# Mutating a Minibinder Against a Cohesin Domain

The starting design was a 65-residue minibinder with two helices and a connecting loop, all resting against a cohesin domain-containing protein from a marine sediment metagenome.

Target sequence: MPGFEPQTDIGIVVVPLDAALETTPTVVEVALLGCPVGANMQIELLSVGFRTNTLPVDSAGTGTILVDIEFIDSSGSPDVSNLLANYDVEAATVLIYNSVWRGSQIMEAGDVINAEVASDGTHNTASEGAALIVEYRVLRHS

Starting design: GLPEIEAAVERAKARFMRAKQKLRRQGETFDLKKATSPLAKETAVLWEELAALRREQKRLRKEQQ

Folding the sequences together gives this model.
Amino acid sequence: MPGFEPQTDIGIVVVPLDAALETTPTVVEVALLGCPVGANMQIELLSVGFRTNTLPVDSAGTGTILVDIEFIDSSGSPDVSNLLANYDVEAATVLIYNSVWRGSQIMEAGDVINAEVASDGTHNTASEGAALIVEYRVLRHS
Amino acid sequence: GLPEIEAAVERAKARFMRAKQKLRRQGETFDLKKATSPLAKETAVLWEELAALRREQKRLRKEQQ
């Protein structure tokens, strides 16, 4: 007999942040999602979370590793705005899901969600196992 | 003081974000470790200023705890 069928339009992707949480100065754009052109669909971003096995260590206590969640609007010259700015990775509880952003951002064809990850290079020990967890919904035109 | 630093951080962030946007319009995504063009080097300077202000901001916040 058919069993329970889960909701099929929800997606979850895990995006590793390996190089972005380095102990040397690093600023990098990490792609999280893109809405295809020509697929007659939209994507709704629902949440972004952060998880890590270990926290970065900063003996001086003034170092920063920050994550911005960016919406890149593909229309015209691409415009970039922050859905969430300045998430401090040191605020995370290790091993578990930590909420960075929750809401509803509709992505049209060609739109992109990025994370900007910025480490000022003052930490002495890198984190291990850091990743963003992205939840989205596919919205199809009938 | 802390209010002055917080305002400076916001201004520095805005300058950095505008520079990144200029790079994107020229077809370049800012990556600090790969910043070789003149505008990318200018953007890296703006980021270093922002980072220094963020460290000072964090230091001052710890003193108020």
């Amino acid at each position: 007999m058919p069993g329970f069928e889960p909701q099929t339009d929800i997606g979850i992707v895990v995006v590793p942040l390996d190089a972005a949480l380095e102990t040397t100065p690093t600023v990098v754009e990490v792609a999280l999602l893109g809405c295809p052109v020509g697929a007659n669909m939209q994507i709704e971003l629902l949440s972004v979370g952060f998880r890590t096995n270990t926290l970065p260590v900063d003996s001086a206590g003034t170092g920063t590793i920050l994550v911005d969640i960016e919406f890149i609007d593909s229309s015209g010259s691409p415009d970039v705005s922050n859905l969430l700015a300045n998430y401090d990775v040191e605020a995370a509880t290790v091993l578990i899901y930590n909420s960075v952003w929750r809401g509803s951002q509709i992505m049209e064809a060609g739109d992109v969600i990025n994370a900007e990850v910025a480490s000022d290079g003052t930490h002495n020990t890198a984190s291990e196992g850091a990743a963003l967890i992205v939840e989205y919904r596919v919205l199809r035109h009938s | 003081g802390l209010p002055e630093i917080e305002a400076a951080v916001e201004r520095a962030k805005a300058r950095f974000m505008r520079a990144k946007q200029k790079l994107r319009r020229q077809g370049e995504t800012f990556d600090l470790k790969k910043a070789t063009s003149p505008l990318a080097k200018e953007t890296a300077v703006l980021w270093e200023e922002l980072a220094a202000l963020r460290r000072e901001q964090k230091r001052l916040r710890k003193e108020q705890q």

Helix 1 faced an acidic patch, where the binder's Lys20 formed salt bridges with the target's Glu29, Glu70 and Glu116. The loop ran alongside the target strand carrying Val27, and helix 2 laid a tryptophan and several basic side chains on the neighboring surface.

Every structure and binding effect described here was predicted by computer, not measured. Each variant was built on the current lead, initially the starting design, and compared with it.

## 1. L32M

Leu32, in the binder's loop, packed against the target's Pro25, Thr26 and Val27 and made a backbone hydrogen bond with Val27. L32M was predicted to make a far looser binder. No reliable bound structure emerged, perhaps because flexible, unbranched methionine could not reproduce leucine's fit.

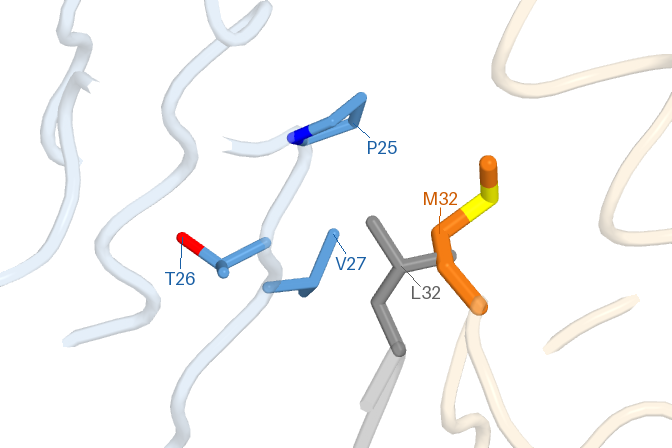
L32M beside Pro25, Thr26 and Val27, with the old side chain gray, the new one orange and target residues blue. These views use one predicted model apiece and draw its polar contacts as dashes; some don't hold up in repeat predictions, and the text doesn't count them.

## 2. R55H + K62T

On helix 2, Arg55 lay against the target's Thr62 and formed a salt bridge with its Asp120, while the binder's Lys62 only grazed the target's Ala60 and Gly61. The prediction placed R55H + K62T far below the current lead, with no trustworthy placement. Short, mostly neutral histidine would struggle to keep the salt bridge, though either mutation could have been responsible.

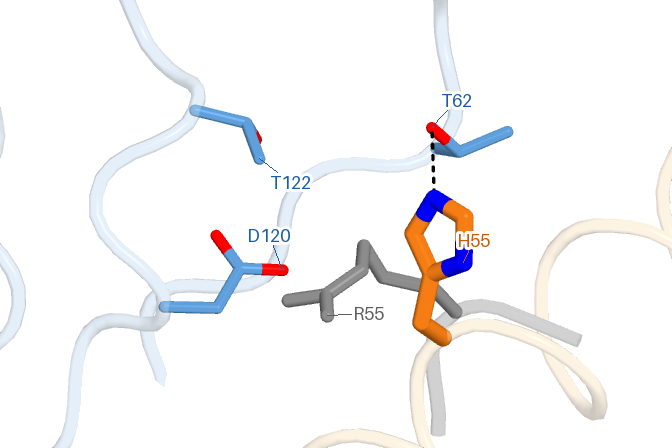
R55H with the target's Thr62, Asp120 and Thr122.

## 3. K58V

Lys58, on helix 2, touched the target's Gly61 and Thr62, hydrogen-bonded to its Gly63 backbone and paired with its Glu90. K58V was expected to impair binding severely. The complex could not be modelled with confidence, plausibly because valine has neither the reach nor the charge for those polar contacts.

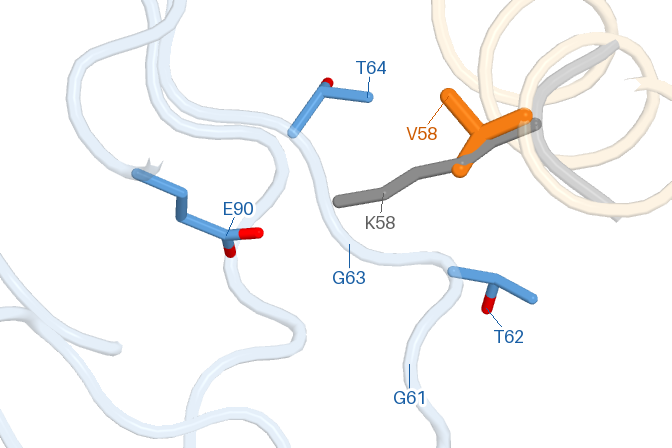
K58V laid onto the earlier design's pose, near the target's Gly61, Thr62, Gly63 and Glu90.

## 4. F30Y

The loop's Phe30 rested on the target's Val27. With F30Y, predicted recognition of the target deteriorated sharply, leaving no dependable pose. Tyrosine adds only a hydroxyl, which may be poorly accommodated at this nonpolar contact.

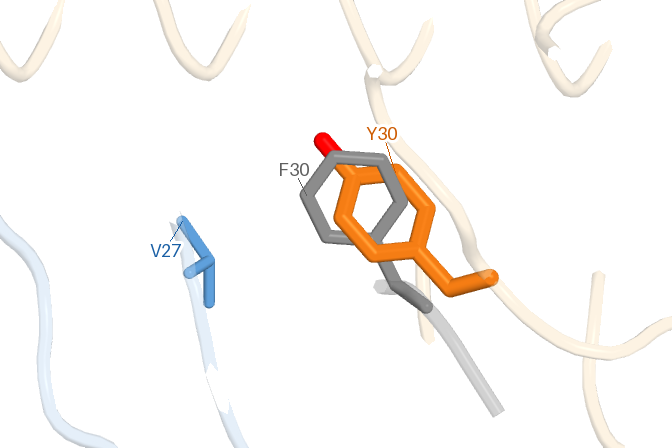
F30Y next to the target's Val27.

## 5. Q21N + A51Y

Gln21, on helix 1, hydrogen-bonded to the backbone of the target's Pro78, and Ala51, on helix 2, brushed its Asp120. On this prediction, Q21N + A51Y would make binding much weaker. The binder found no convincing position. Tyrosine might crowd a space that suited alanine, but this variant could not separate the two effects.

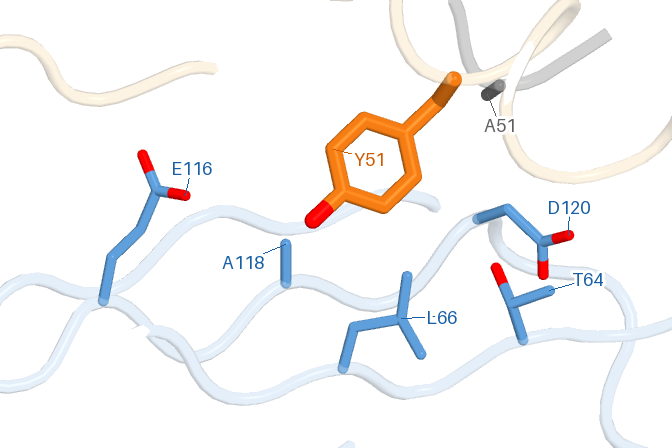
A51Y among the target's Thr64, Leu66, Glu116, Ala118 and Asp120.

## 6. F16H

Phe16, on helix 1, made only glancing contact with the target's Val27 and Glu116. Computed binding strength for F16H was lower than for the current lead.

Histidine merely grazed Glu116. Elsewhere, the binder's Arg24 lost its salt bridge to the target's Glu70, while Lys58 traded contact with the target's Gly61 for a salt bridge to Asp88. The smaller ring may have filled the space less well.

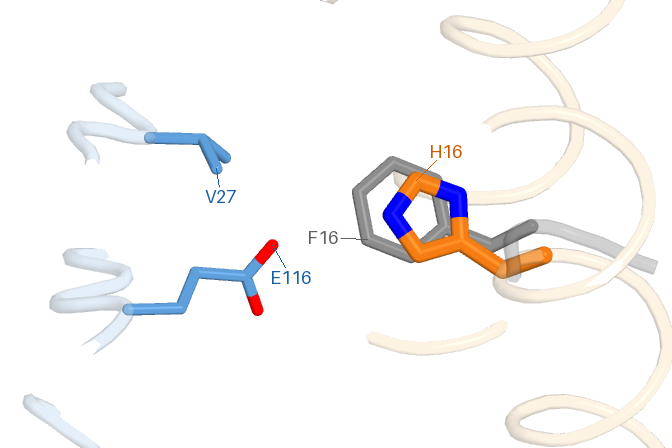
F16H with the target's Val27 and Glu116.

## 7. K13H + F30Y

Lys13, on helix 1, formed a salt bridge with the target's Asp68, and the loop's Phe30 sat on its Val27. K13H + F30Y was modelled as a far looser binder, without a credible bound structure. F30Y alone had done the same, so this revealed little about position 13.

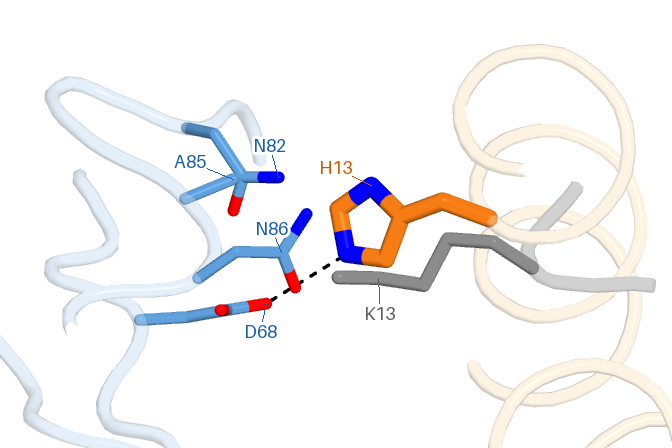
K13H near the target's Asp68, Asn82, Ala85 and Asn86.

## 8. F16Y + D31E

The binder's Phe16 skimmed the target's Val27 and Glu116, and the loop's Asp31 skimmed its Val27 and Val28. The calculation put F16Y + D31E above the current lead, and both mutations were carried forward.

Tyr16 packed against the target's Glu116 and hydrogen-bonded to it, while Glu31 reached its Val28. The binder's Lys58 again exchanged Gly61 for Asp88. A hydroxyl donor suits a carboxylate, and the longer glutamate added packing, so either mutation could have helped.

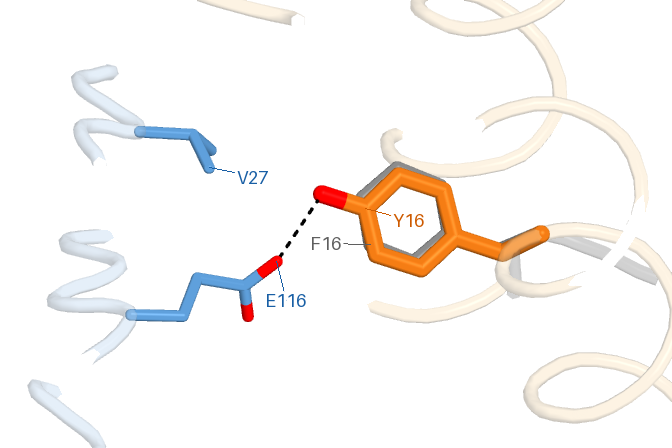
F16Y with the target's Val27 and Glu116.

## 9. K33I + R55Q

The loop's Lys33 now hydrogen-bonded to the target's Thr24 and Thr26, and the binder's Arg55 still touched its Thr62 and paired with Asp120. K33I + R55Q was predicted to impair binding greatly.

Ile33 hardly reached the target's Pro25 and Thr26, and Glu31 slipped off its Val28. Gln55 kept its packing and hydrogen-bonded to the target's Asp120 and Thr122, but without a salt bridge. Removing two positive charges was probably costly against so acidic a surface.

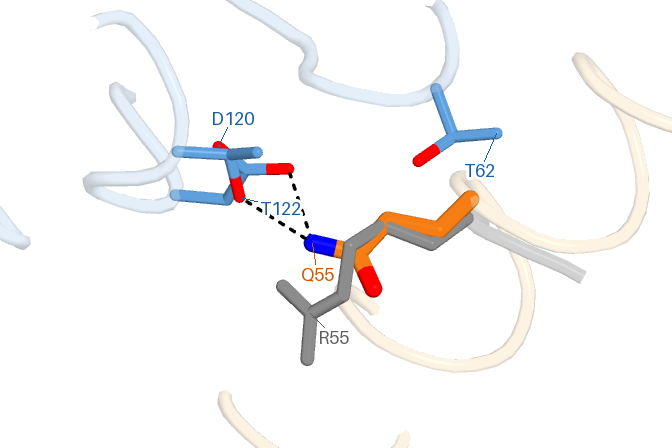
R55Q with the target's Thr62, Asp120 and Thr122.

## 10. Q21F + L32M

In the current lead, Gln21 lightly touched the target's Pro78, Asp79 and Val80, while Leu32 lay along its Pro25 to Val27. Should Q21F + L32M be made, recognition would be expected to deteriorate badly. As with L32M alone, no reliable complex emerged, so phenylalanine's own effect remained unknown.

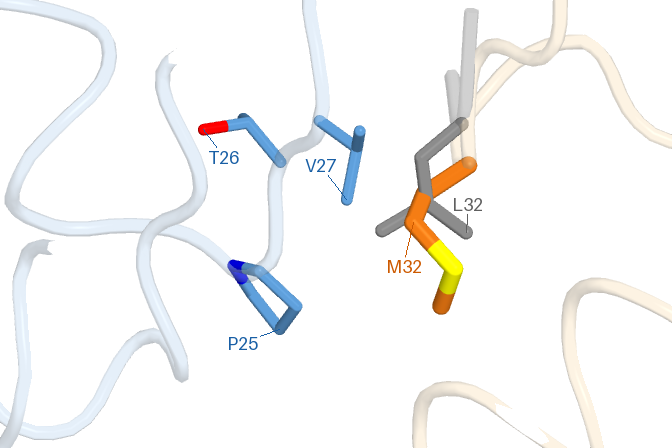
L32M beside the target's Pro25, Thr26 and Val27.

## 11. A19G + R54Q

Ala19, on helix 1, had no persistent target contact. Arg54, on helix 2, packed on the target's Leu66 and hydrogen-bonded to its Asn86. By the prediction, A19G + R54Q would make binding stronger, and this variant became the current lead.

Gly19 made no lasting contact either, Gln54 kept only the Leu66 packing, and Arg55 came away from the target's Thr62. These contacts did not explain the gain, and neither mutation was tested alone.

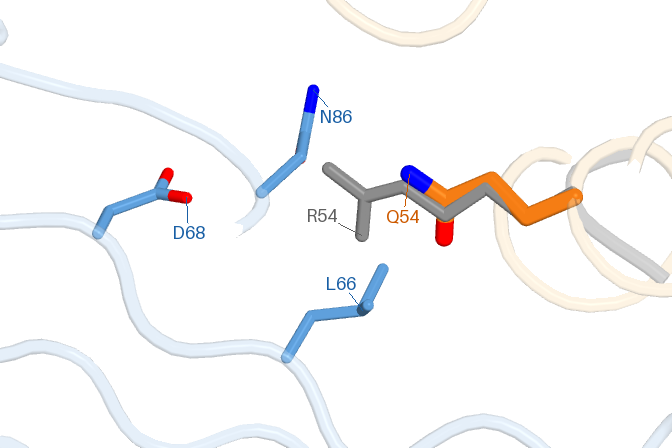
R54Q near the target's Leu66, Asp68 and Asn86.

## 12. Y16V

The binder's Tyr16 packed against the target's Glu116 and shared a hydrogen bond with it. Modelled binding strength for Y16V was far lower than for the current lead.

Val16 made no consistent contact, and Lys33 lost its hydrogen bond to the target's Thr26. Together with the histidine result, this suggested that position 16 needs a large ring, ideally with a donor that reaches Glu116.

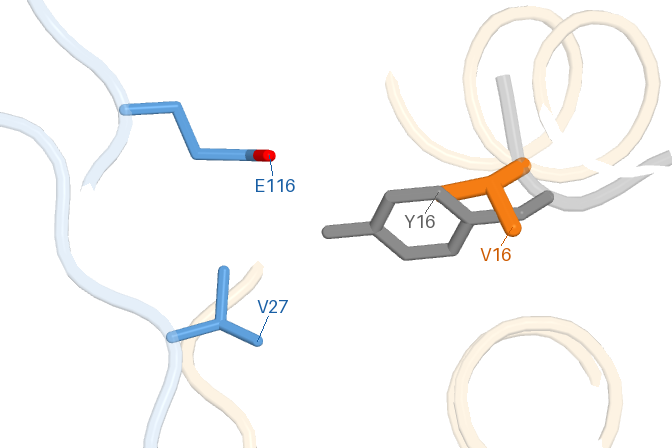
Y16V with the target's Val27 and Glu116.

## 13. Q21N

The binder's Gln21 now hydrogen-bonded to the backbone of the target's Val80. Q21N was predicted to make a tighter binder and was kept.

Asn21 preserved that bond and also packed on the target's Asp79, so the shorter amide seemed to fit this loop more snugly. That made A51Y the likelier cause of the drop in variant 5, although the surrounding sequence had since changed.

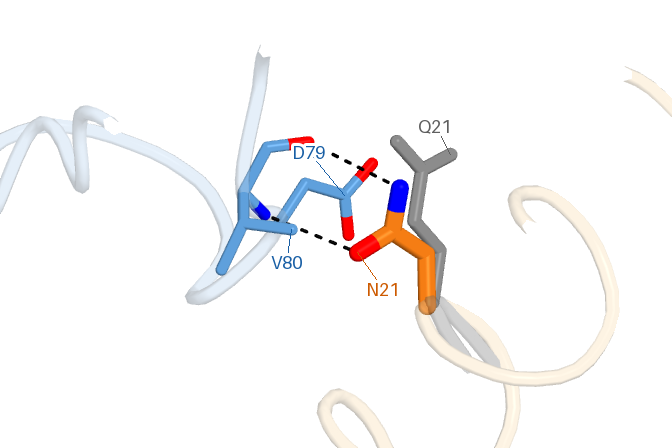
Q21N with the target's Asp79 and Val80.

## 14. L32A + K33L

In the binder's loop, Leu32 held the target's Pro25 to Val27, and Lys33 hydrogen-bonded to its Thr24. The prediction placed L32A + K33L below the current lead.

Ala32 only brushed Val27, losing the packing and the backbone bond. Leu33 rested on Thr26 but gave up the Thr24 bond, and the binder's Trp47 lost contact with the target's Ala118. Both mutations probably loosened the loop's hold, though the contacts did not explain why this pair was milder than L32M.

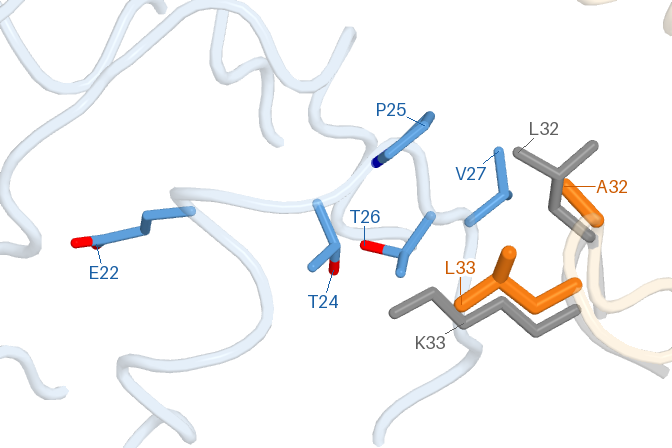
L32A + K33L along the target's Glu22, Thr24, Pro25, Thr26 and Val27.

## 15. M17P + R55K

Met17, on helix 1, grazed the target's Val80 and Asn82, while the binder's Arg55 paired with its Asp120. M17P + R55K was expected to impair binding severely, and no dependable pose was found. Lysine keeps the charge, whereas proline disrupts helices, making M17P the more natural suspect, though an unproven one.

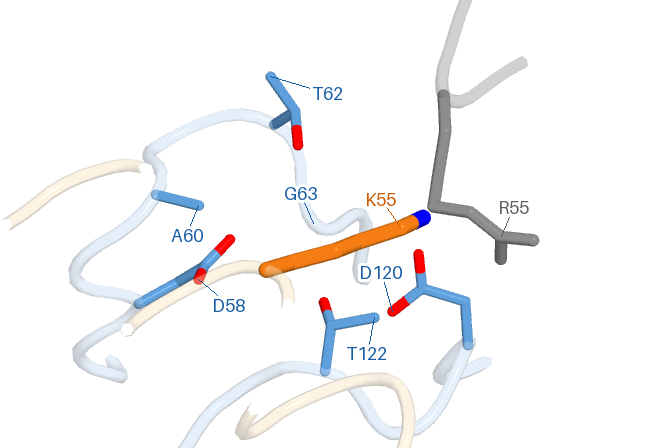
R55K laid onto the earlier design's pose, near the target's Thr62, Gly63, Asp120 and Thr122.

## 16. W47D

Trp47, on helix 2, covered the target's Pro25, Val27, Ala118, Ser119 and Asp120. With W47D, computed recognition deteriorated drastically, and the binder could not be placed reliably. Aspartate removed a broad packing surface and would likely be repelled by Asp120.

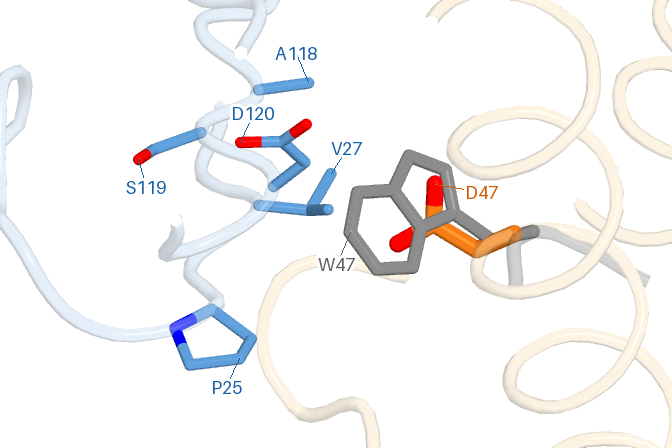
W47D laid onto the earlier design's pose, by the target's Pro25, Val27, Ala118, Ser119 and Asp120.

## 17. R59S

Arg59, on helix 2, leaned on the target's Thr62. On this prediction, R59S would leave binding about the same, so the current lead stayed.

Ser59 still touched Thr62, and the binder's Glu31 regained contact with the target's Val28. The arginine had no salt bridge to lose, which may explain the tolerance.

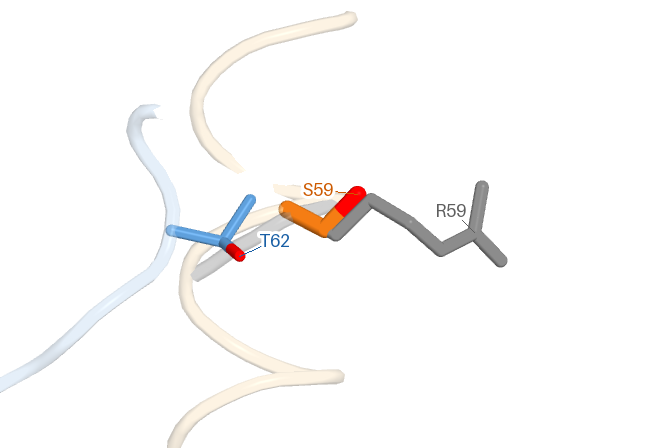
R59S next to the target's Thr62.

## 18. N21D + R24F

On helix 1, Asn21 touched the target's Asp79 and bonded to its Val80 backbone. Arg24 packed on the target's Pro78 and Val80 and bonded to the Pro78 backbone. Predicted binding strength for N21D + R24F was lower than for the current lead.

Asp21 touched Pro78 and bonded to the Asp79 and Val80 backbones, but brought its negative charge close to Asp79. Phe24 packed on the target's Ile72, Asp79 and Val80, while the binder's Arg25 lost its Pro78 contact and Asp79 salt bridge. Poorer charge matching probably outweighed the new packing.

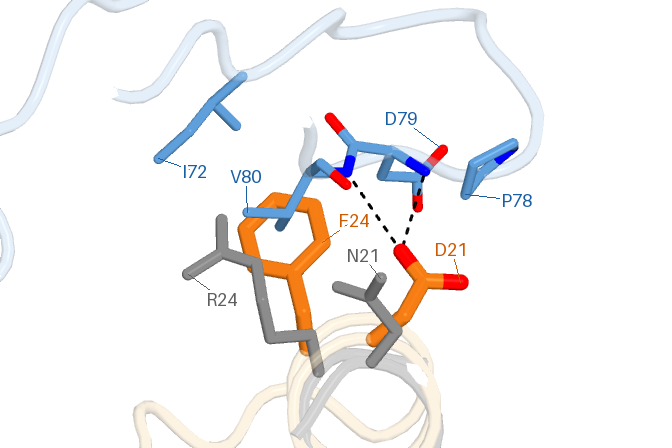
N21D + R24F with the target's Ile72, Pro78, Asp79 and Val80.

## 19. L32H + W47L

The binder's Leu32 and Trp47 both packed on the target's Pro25 and Val27, with the tryptophan extending to Ala118, Ser119 and Asp120. L32H + W47L was predicted to make a far looser binder, with no convincing complex. A polar ring and a smaller side chain probably covered this shared patch poorly, though their effects could not be separated.

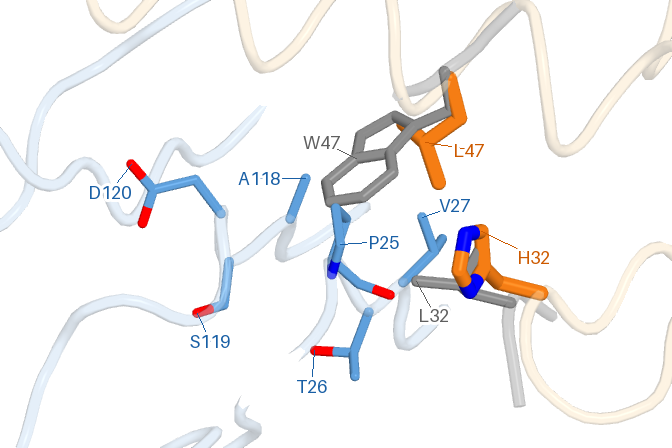
L32H + W47L with the target's Pro25, Thr26, Val27, Ala118, Ser119 and Asp120.

## What this target wants

The best design was variant 13, carrying F16Y + A19G + Q21N + D31E + R54Q. It was predicted to bind far better than the starting design, with a confidently modelled interface.

Final design: GLPEIEAAVERAKARYMRGKNKLRRQGETFELKKATSPLAKETAVLWEELAALQREQKRLRKEQQ

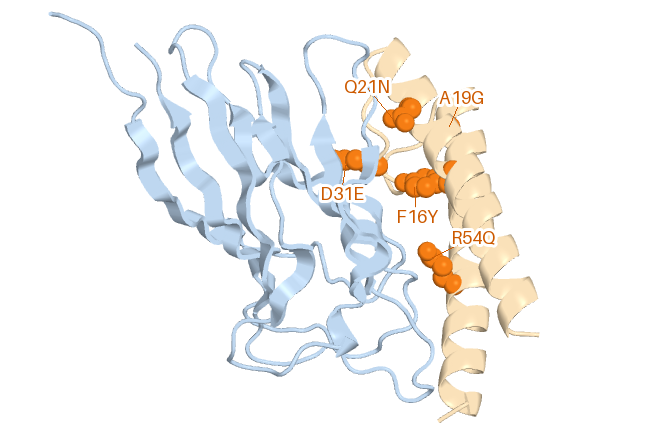
The final complex, with the target pale blue, the binder pale orange and side chains that differ from the start as orange spheres.

The predictions favored a hydrophobic center, with the binder's Phe30, Leu32 and Trp47 gathered around the target's Val27 and Leu32 bonding to its backbone. Even conservative changes at positions 30 and 32 fared badly.

Around that center, they favored positive side chains facing the target's acids: Lys13 with Asp68, Lys20 with Glu29, Glu70 and Glu116, Arg25 with Asp79, Arg55 with Asp120, and Lys58 with Asp88 and Glu90. Only Lys58 among these was tested alone.

The preferred polar contacts were Tyr16 reaching the target's Glu116, Asn21 and Arg24 bonding to its loop backbone, and Lys33 meeting its Thr24. Gln54 sat on the target's Leu66 and, in the final model, also bonded to Asn86. Position 59 tolerated serine.

The predictions argued against shrinking side chains 16, 47 or 58 and against placing acids near the target's Asp79 or Asp120. More tentatively, they also disfavored bulk at position 51 and proline within helix 1.